Researcher: What is the target?

Modeller: A glutaredoxin family protein from Fundidesulfovibrio. The site is mostly loops, with flanking helices. All structures and binding effects here are model predictions, not experimental findings.

Researcher: The target sequence is MSKSVKVYALSTCIHCKHCKEYLDQRGQEYDCVYVDRLAGEERNQVLSEIRKVNPGLSFPTVLVDSTVIIGFNKEELDKALEA

The starting antibody Fv is VH: EVQLVESGGGLVQPGGSLRLSCAASGFTLRDYQIHWVRQAPGKGLEWVASIILLFDETYYADSVKGRFTISADTSKNTAYLQMNSLRAEDTAVYYCARVPLYPSKNYGLYWGQGTLVTVSS VL: DIQMTQSPSSLSASVGDRVTITCRASQSFSYLLAWYQQKPGKAPKLLIYSATTLQSGVPSRFSGSRSGTDFTLTISSLQPEDFATYYCQQLRFGIVTFGQGTKVEIK

Modelled complex:
């Protein structure tokens, strides 16, 4: 069955853009959250989620099911998608 | 060239106040976490405070909570540490440092040169 | 609120010796651990980031490794310019924690 993919991103981040472009090119469905466009309690909740999996707090942070990929790492992303 | 330049250190009496500045050049503060780290004479490094402007987040060491306030002015690309109710134990060299939010795998601190704060009668 | 336990607090060594410094972190992610060198009157200098990656411009005699909860900085052949104090450091949630430091002195 298809993988659940979530991308935590910043709207001004070039590596986040490249990550999304690669997922698009690969035909992979994903949910993208632009954290810098959130505010208040919604942002606090999302930041709390990110900190659990990436305490360094950097972008992009990609979840493929339960696998955490920090930054745009094509090799790690391919491996997680193909598992 | 990336630089962080601290200023505003000096001699102050216990109970006094001082404001430190960290002027950044070669990068935009908004893209980084900005940290203050201090070192008392002959002692180790002690983290003091940080600000993540992009998310309106600030963090403080327990030793300074309620007395110190970190802030920034993006128009001047400068971070500040307001230090109130100063104590002798706050005597230290204060360093400003940065950590990127993106796009980096290097989570090491990039340091300024420091500014000396002396709290003495 | 991560505690970083660094050992030893000091050591004496001769030029050419292999030096090993250990930092224990009860909860740590390797990519967040860094090592610094500090000489008197100077700001700390980054040596190793992400536990094992050598910073650009740092001599290859420096290396970092991990075994379980212990992170290790190794100087394979100590040089005169390596007499300094070394710190491990971890970043988490916008909070930085340092080890207490290891002073490497000439024997």
């Amino acid at each position: 069955m298809s993988k659940s993919v979530k991308v935590y991103a910043l709207s001004t981040c070039i590596h986040c853009k490249h990550c999304k472009e690669y997922l698009d090119q690969r035909g992979q469905e994903y949910d993208c959250v632009y954290v810098d466009r959130l505010a208040g309690e919604e942002r606090n909740q999302v930041l709390s989620e990110i900190r659990k999996v990436n305490p360094g707090l950097s972008f992009p942070t990609v979840l493929v099911d339960s696998t955490v990929i920090i930054g745009f790492n094509k090799e790690e992303l391919d491996k997680a998608l193909e598992a | 060239e990336v630089q962080l330049v601290e200023s505003g250190g000096g001699l102050v009496q216990p109970g006094g106040s001082l404001r430190l500045s960290c002027a950044a050049s070669g990068f935009t503060l908004r893209d980084y976490q900005i940290h203050w780290v201090r070192q008392a004479p002959g002692k180790g490094l002690e983290w003091v405070a940080s600000i993540i402007l992009l998310f309106d987040e600030t963090y403080y060491a327990d030793s300074v909570k309620g007395r110190f306030t970190i802030s920034a002015d993006t128009s001047k690309n400068t971070a500040y540490l307001q230090m109130n109710s100063l104590r002798a134990e706050d005597t230290a060299v204060y360093y400003c440092a940065r950590v990127p939010l993106y796009p980096s795998k290097n989570y090491g601190l990039y340091w300024g040169q420091g500014t000396l704060v002396t709290v003495s009668s | 609120d991560i505690q970083m336990t660094q050992s030893p607090s000091s050591l004496s060594a001769s030029v050419g010796d292999r030096v090993t410094i250990t930092c224990r972190a009860s909860q740590s992610f390797s990519y967040l651990l860094a090592w610094y060198q500090q000489k008197p009157g100077k700001a700390p200098k980054l040596l190793i980031y992400s536990a094992t990656t050598l910073q650009s411009g740092v001599p290859s005699r420096f290396s970092g490794s991990r075994s379980g909860t212990d992170f290790t900085l190794t100087i394979s052949s100590l040089q005169p310019e390596d007499f300094a104090t070394y710190y491990c450091q971890q970043l988490r949630f916008g909070i930085v924690t340092f080890g207490q430091g290891t002073k490497v002195e000439i024997k």

H: and L: mark heavy- and light-chain residues, numbered sequentially along each chain, and target residues have no prefix. How does the antibody sit?

Modeller: CDR-H2 sets H:Phe55 among Leu10, Val35, Leu47, Leu57 and Phe59, while H:Asp56 forms a salt bridge with Arg43. CDR-H3 pairs with the backbone of Phe59, and the light chain gathers around Pro55.

Researcher: The first trial combines H:K105P and L:L32T. H:Lys105 grazes Asn73, and L:Leu32 packs against Pro55 and Gly56. Is the variant predicted to retain less affinity than the start?

Modeller: No, it is predicted to hold far more, and becomes the current lead. The proline brushes Ile70 and the threonine Gly56. H:Ser104 gains hydrogen bonds to Ser58 and the Phe59 backbone, and H:Leu54 gains a backbone hydrogen bond to Arg43. Proline may stiffen CDR-H3 usefully, but neither edit is isolated.

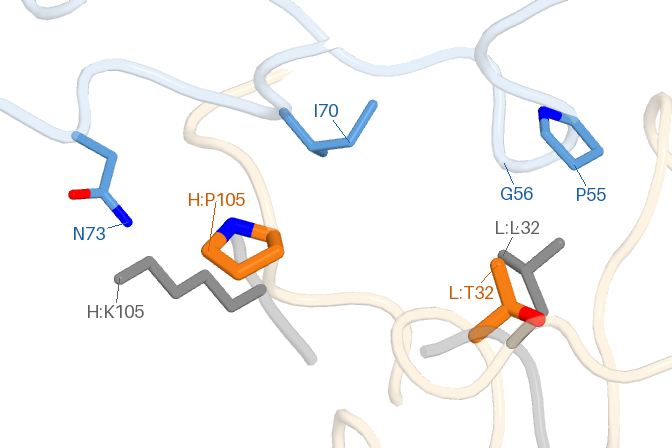
L:L32T and H:K105P near Pro55, Gly56, Ile70 and Asn73, with old side chains gray, new ones orange and target residues blue. Dashes in these pictures mark polar contacts in a single prediction; a bond that most other predictions lack is treated as absent in the text.

Researcher: H:Ser104 now bonds to Ser58 and Phe59 and rests against Ile70. How does H:S104I change predicted affinity?

Modeller: It probably lowers it sharply, and no reliable pose emerges. A bulky, branched side chain likely cannot fit where the loop runs so close to the target.

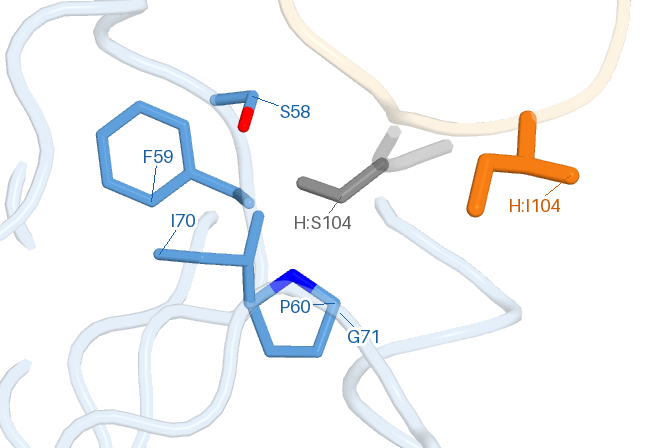
H:S104I overlaid on the earlier pose, beside Ser58, Phe59 and Ile70.

Researcher: H:Gln33 skims Gly56 and Leu57, H:Pro103 lies against His15, and L:Tyr31 covers Asn54, Pro55 and Ile70. True or false: H:Q33F, H:P103T and L:Y31S together strengthen binding.

Modeller: False; predicted binding gets much weaker. The phenylalanine reaches Leu57, and the threonine meets Gly71 and hydrogen-bonds through its backbone to His15 and Phe59. But the serine only grazes Ile70, and H:Phe55 and H:Tyr102 leave Leu10. Lost packing may outweigh the gains.

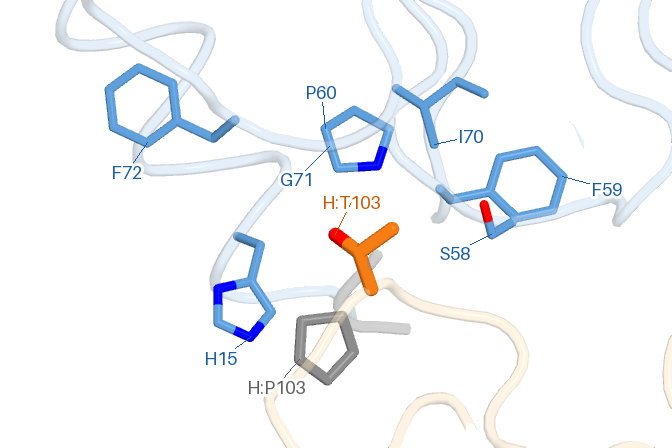
H:P103T near His15, Phe59 and Gly71.

Researcher: Predict the consequence of L:Y31E with L:L91F. The tyrosine lies over Asn54, Pro55 and Ile70, and the leucine against Gly56.

Modeller: Probably much weaker engagement, with no dependable pose. Glutamate puts charge on a largely nonpolar patch, and phenylalanine may crowd Gly56. Either could be responsible.

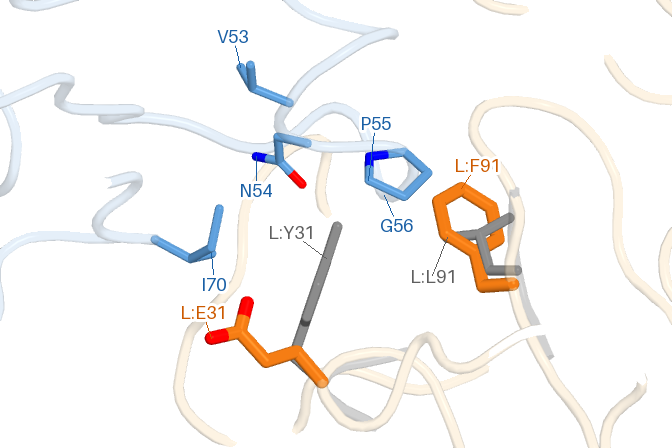
L:Y31E and L:L91F overlaid on the earlier pose, near Asn54, Pro55, Gly56 and Ile70.

Researcher: Next come H:Y59T, H:P105A and L:Y31D. H:Tyr59 lightly touches Arg51, H:Pro105 brushes Ile70, and L:Tyr31 covers the same patch. Is this variant predicted to bind worse than the current lead?

Modeller: Yes, far worse, and its placement is uncertain. Losing the L:Tyr31 ring is again a suspect, though a looser CDR-H3 or the shorter side chain near Arg51 could contribute.

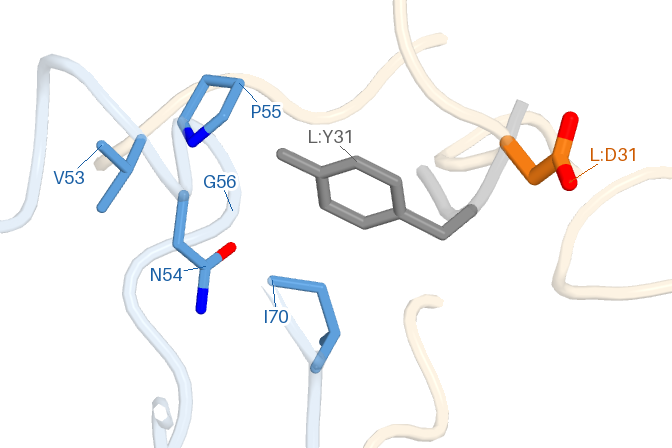
L:Y31D overlaid on the earlier pose, near Asn54, Pro55 and Ile70.

Researcher: H:Leu101 pairs backbones with Phe59, H:Pro103 contacts His15, and L:Leu91 contacts Gly56. Does a variant with H:L101H, H:P103Q and L:L91F retain less affinity?

Modeller: Yes, far less is predicted, without a trustworthy pose. The polar replacements may disturb CDR-H3 beside Phe59, or L:L91F may again crowd Gly56.

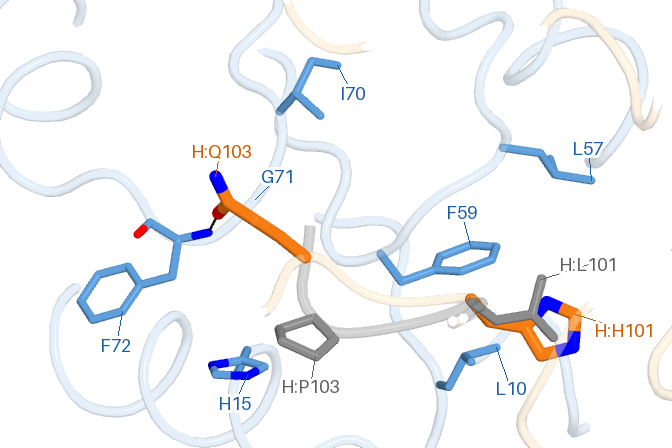
H:P103Q and H:L101H near Leu10, His15 and Phe59.

Researcher: H:Asp31 just reaches Thr12, and L:Leu91 sits against Gly56. How do H:D31T and L:L91K change affinity?

Modeller: They probably lower it a great deal. The threonine still grazes Thr12, and the lysine hydrogen-bonds to the Gly56 backbone, while H:Ser104 loses a bond to the Phe59 backbone. Partly burying a charge may cost more than the new bond repays.

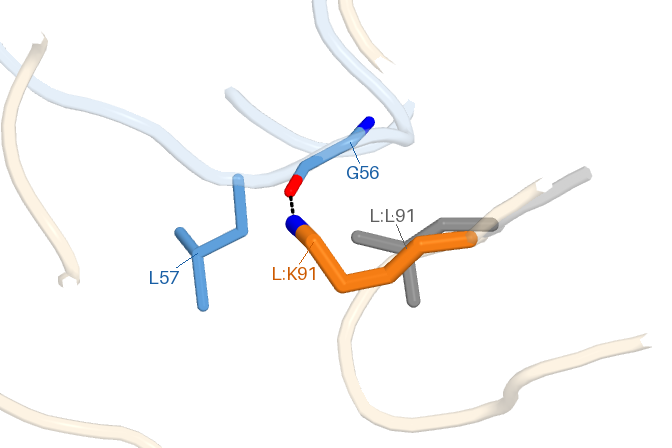
L:L91K beside Gly56 and Leu57.

Researcher: H:Tyr102 packs against Leu10, Cys13 and Phe59. True or false: H:Y102K strengthens binding.

Modeller: False; predicted binding gets weaker. Lysine keeps Cys13 and hydrogen-bonds to Thr12, but H:Ser104 loses its Ile70 packing and hydrogen bonds to Ser58 and Phe59. The long, charged side chain may pull the loop out of place.

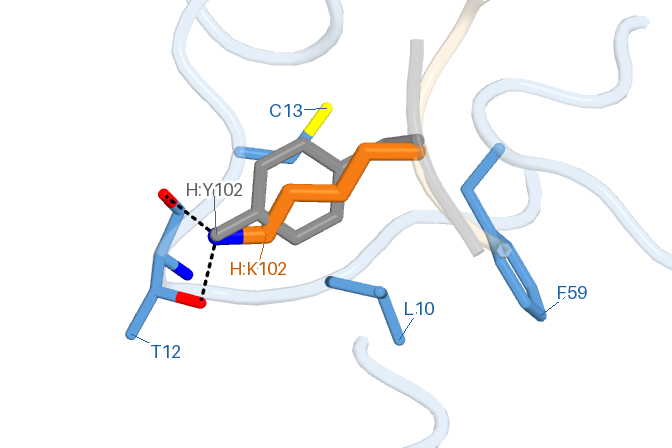
H:Y102K near Leu10, Thr12, Cys13 and Phe59.

Researcher: Predict the consequence of H:P103Y, replacing the proline against His15.

Modeller: Probably stronger engagement, and this becomes the current lead. Tyrosine packs against Ile70 and Gly71 and pairs backbones with Phe59. H:Tyr102 and H:Ser104 take over His15, although the former leaves Leu10 and the latter gives up hydrogen bonds to Ser58 and Phe59. Unlike proline, tyrosine has a backbone NH to donate, but the earlier threonine also paired with Phe59, so the ring's packing plausibly matters too.

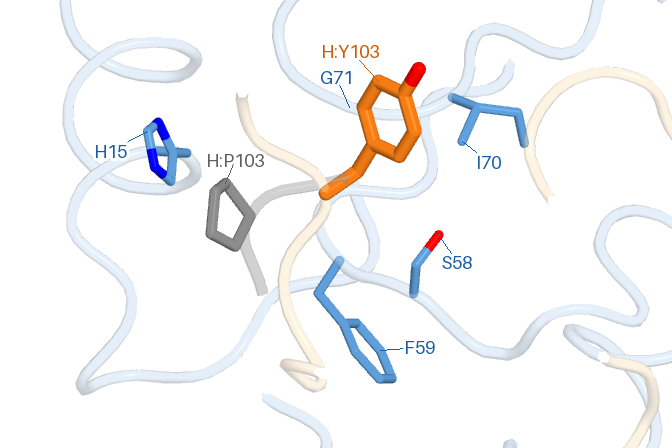
H:P103Y near His15, Phe59, Ile70 and Gly71.

Researcher: H:Ile52 makes only glancing contact with Leu57. Is the H:I52P variant predicted to bind worse than the current lead?

Modeller: Yes, worse. The proline makes no lasting contact. L:Tyr31 gains a hydrogen bond to Ser58 and L:Phe93 shifts from Pro55 to Leu57, while H:Phe55 loses Leu57 and H:Tyr107 loses Ser58. Proline probably distorts the support for CDR-H2.

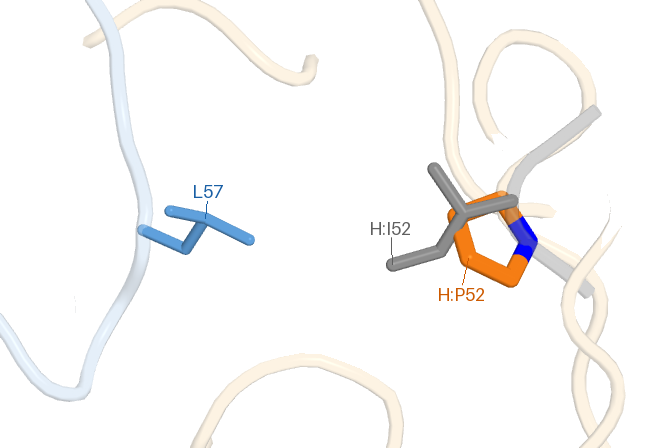
H:I52P beside Leu57.

Researcher: H:Tyr102 contacts Cys13 and His15, H:Tyr103 holds Phe59, Ile70 and Gly71, and L:Phe29 rests on Pro55. With H:Y102F, H:Y103A and L:F29G, is less affinity retained?

Modeller: Yes, much less is predicted. H:Phe102 only skims Cys13, Ser58 and Phe59. The alanine keeps the backbone pairing but trades Ile70 and Gly71 for His15. Both the glycine and L:Phe93 lose Pro55. New hydrogen bonds to Gly56 and Ser58 apparently cannot replace that packing.

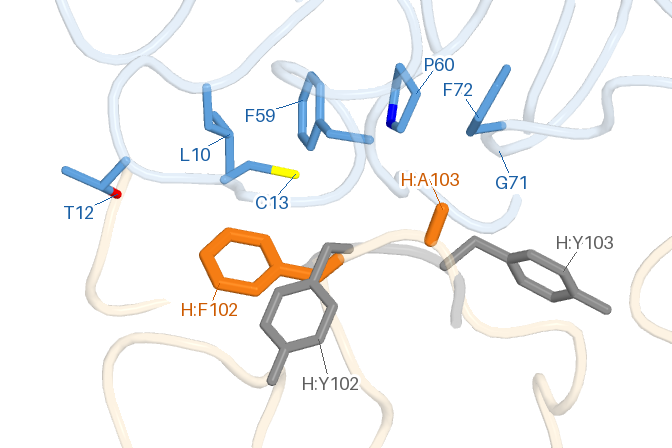
H:Y103A and H:Y102F near Cys13, Phe59 and Gly71.

Researcher: H:Tyr102 lies against Cys13 and His15, H:Ser104 against His15, and L:Ser30 has no stable target contact. How do H:Y102S, H:S104G and L:S30P change affinity?

Modeller: They probably raise it, and the current lead takes all three. The serine keeps Cys13, the glycine grazes His15, and the proline stays clear of the target. The contacts don't explain the gain. Smaller neighbours might help H:Tyr103 settle, or proline might steady CDR-L1.

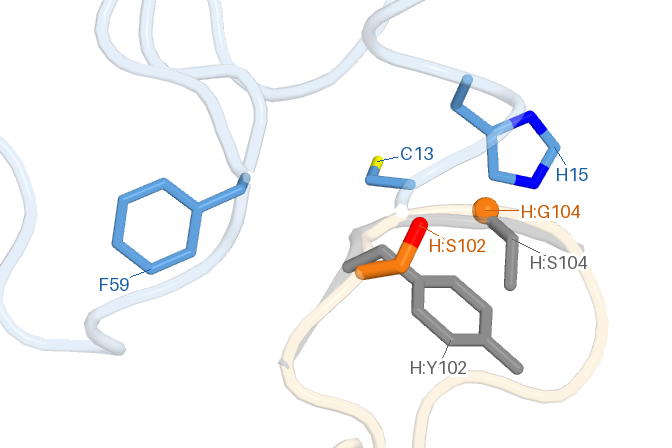
H:Y102S and H:S104G near Cys13, His15 and Phe59.

Researcher: H:Phe55 sits among Leu10, Val35, Leu47, Leu57 and Phe59, its backbone bonded to Arg43. H:Tyr103 still holds Phe59, Ile70 and Gly71. True or false: H:F55W with H:Y103R strengthens binding.

Modeller: False; predicted binding gets far weaker, with no convincing pose. Tryptophan may overfill the hydrophobic pocket, and arginine may suit Ile70 poorly. Their effects can't be separated.

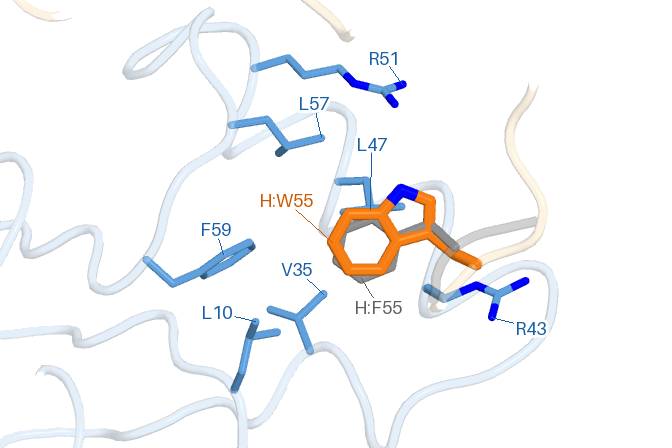
H:F55W among Leu10, Val35, Leu47, Leu57 and Phe59.

Researcher: Predict the consequence of H:D31L and L:F29L, where the aspartate brushes Thr12 and the phenylalanine rests on Pro55.

Modeller: Probably no real change in engagement, so the current lead stays. Each leucine keeps its predecessor's contact. Pro55 seems to accept an aliphatic partner, and the tolerance at H:Asp31 suggests that L:L91K was the costlier edit earlier.

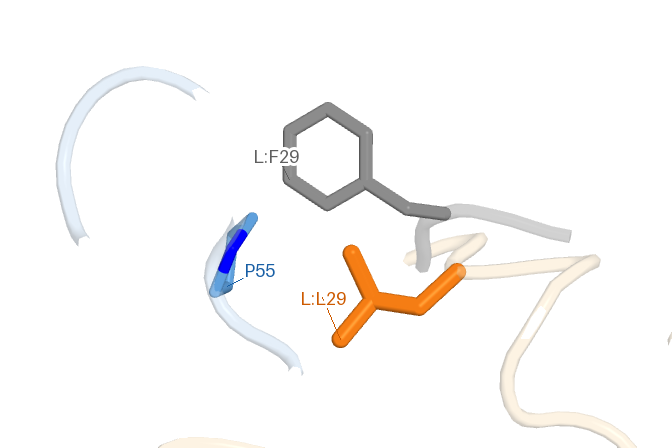
L:F29L beside Pro55.

Researcher: L:Phe93 packs against Arg51 and Pro55 and pairs backbones with Pro55. Is the L:F93M variant predicted to bind worse?

Modeller: No, they're comparable, and the edit isn't kept. Methionine preserves those contacts, and L:Phe29 adds Asn54. A flexible hydrophobic side chain seems to serve as well as the ring.

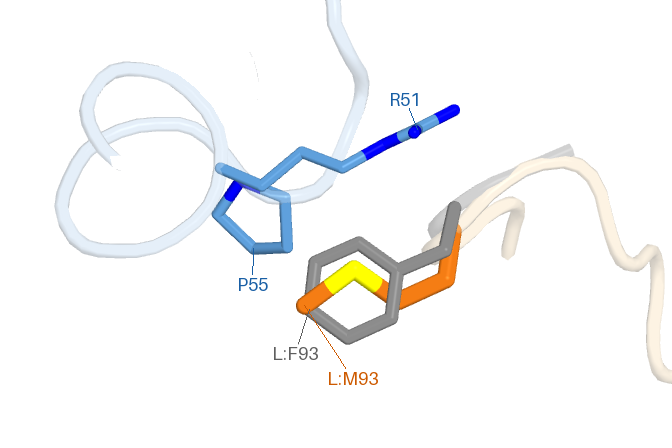
L:F93M beside Arg51 and Pro55.

Researcher: H:Tyr107 rests on Ser58, and L:Tyr31 on Pro55 and Ile70. Does a variant with H:Y107N and L:Y31W retain less affinity?

Modeller: No, it is predicted to retain about the same, and the current lead stands. Asparagine loses steady contact, while tryptophan covers Pro55, Ile70 and Asn54, hydrogen-bonding to the last. H:Tyr103 picks up Ser58, and L:Leu91 packs against Gly56. Gains and losses may cancel.

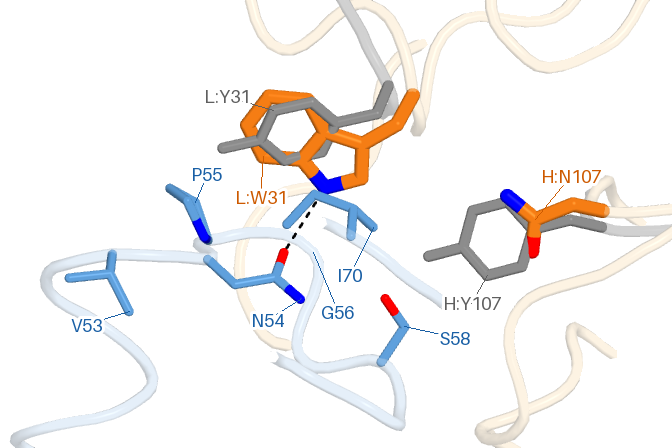
L:Y31W and H:Y107N near Asn54, Pro55, Ser58 and Ile70.

Researcher: Which design is best overall?

Modeller: The one carrying H:Y102S, H:P103Y, H:S104G, H:K105P, L:S30P and L:L32T. It has a confidently modelled interface and is predicted to bind far better than the start. Its sequence is VH: EVQLVESGGGLVQPGGSLRLSCAASGFTLRDYQIHWVRQAPGKGLEWVASIILLFDETYYADSVKGRFTISADTSKNTAYLQMNSLRAEDTAVYYCARVPLSYGPNYGLYWGQGTLVTVSS VL: DIQMTQSPSSLSASVGDRVTITCRASQSFPYTLAWYQQKPGKAPKLLIYSATTLQSGVPSRFSGSRSGTDFTLTISSLQPEDFATYYCQQLRFGIVTFGQGTKVEIK

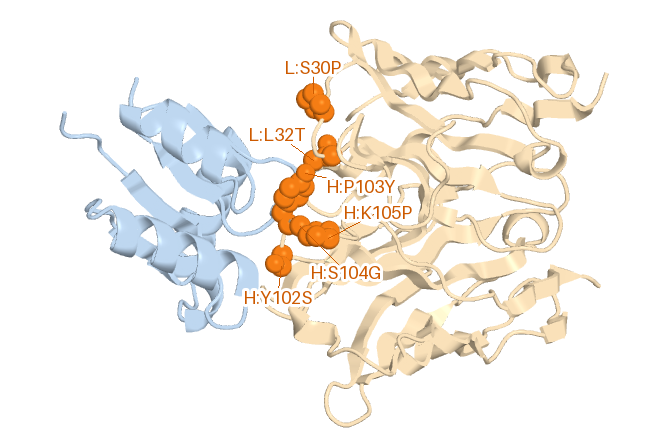
The final complex, with the target pale blue, the binder pale orange and side chains that differ from the start as orange spheres.

Researcher: What does this target want from a binder?

Modeller: The predictions favor keeping H:Phe55 in the hydrophobic pocket, with H:Leu54 against Leu10 and Asp36. Acidic H:Asp56 and H:Glu57 pair with Arg43 and Arg51, and H:Tyr59 also hydrogen-bonds to Arg51. In CDR-H3, they favor backbone pairing with Phe59 through H:Leu101 and H:Tyr103, with the tyrosine ring on Ile70 and Gly71, small residues on either side and proline at H:105. Around Pro55, they favor an aromatic at L:31 and hydrophobic side chains at L:29 and L:93.

The clearest things to avoid are isoleucine's bulk at H:104, lysine at H:102 and proline at H:52. Small or acidic residues at L:31, phenylalanine or lysine at L:91, and tryptophan at H:55 are also suspect, though they appear only alongside other edits. New hydrogen bonds seem a poor trade when they cost nonpolar packing.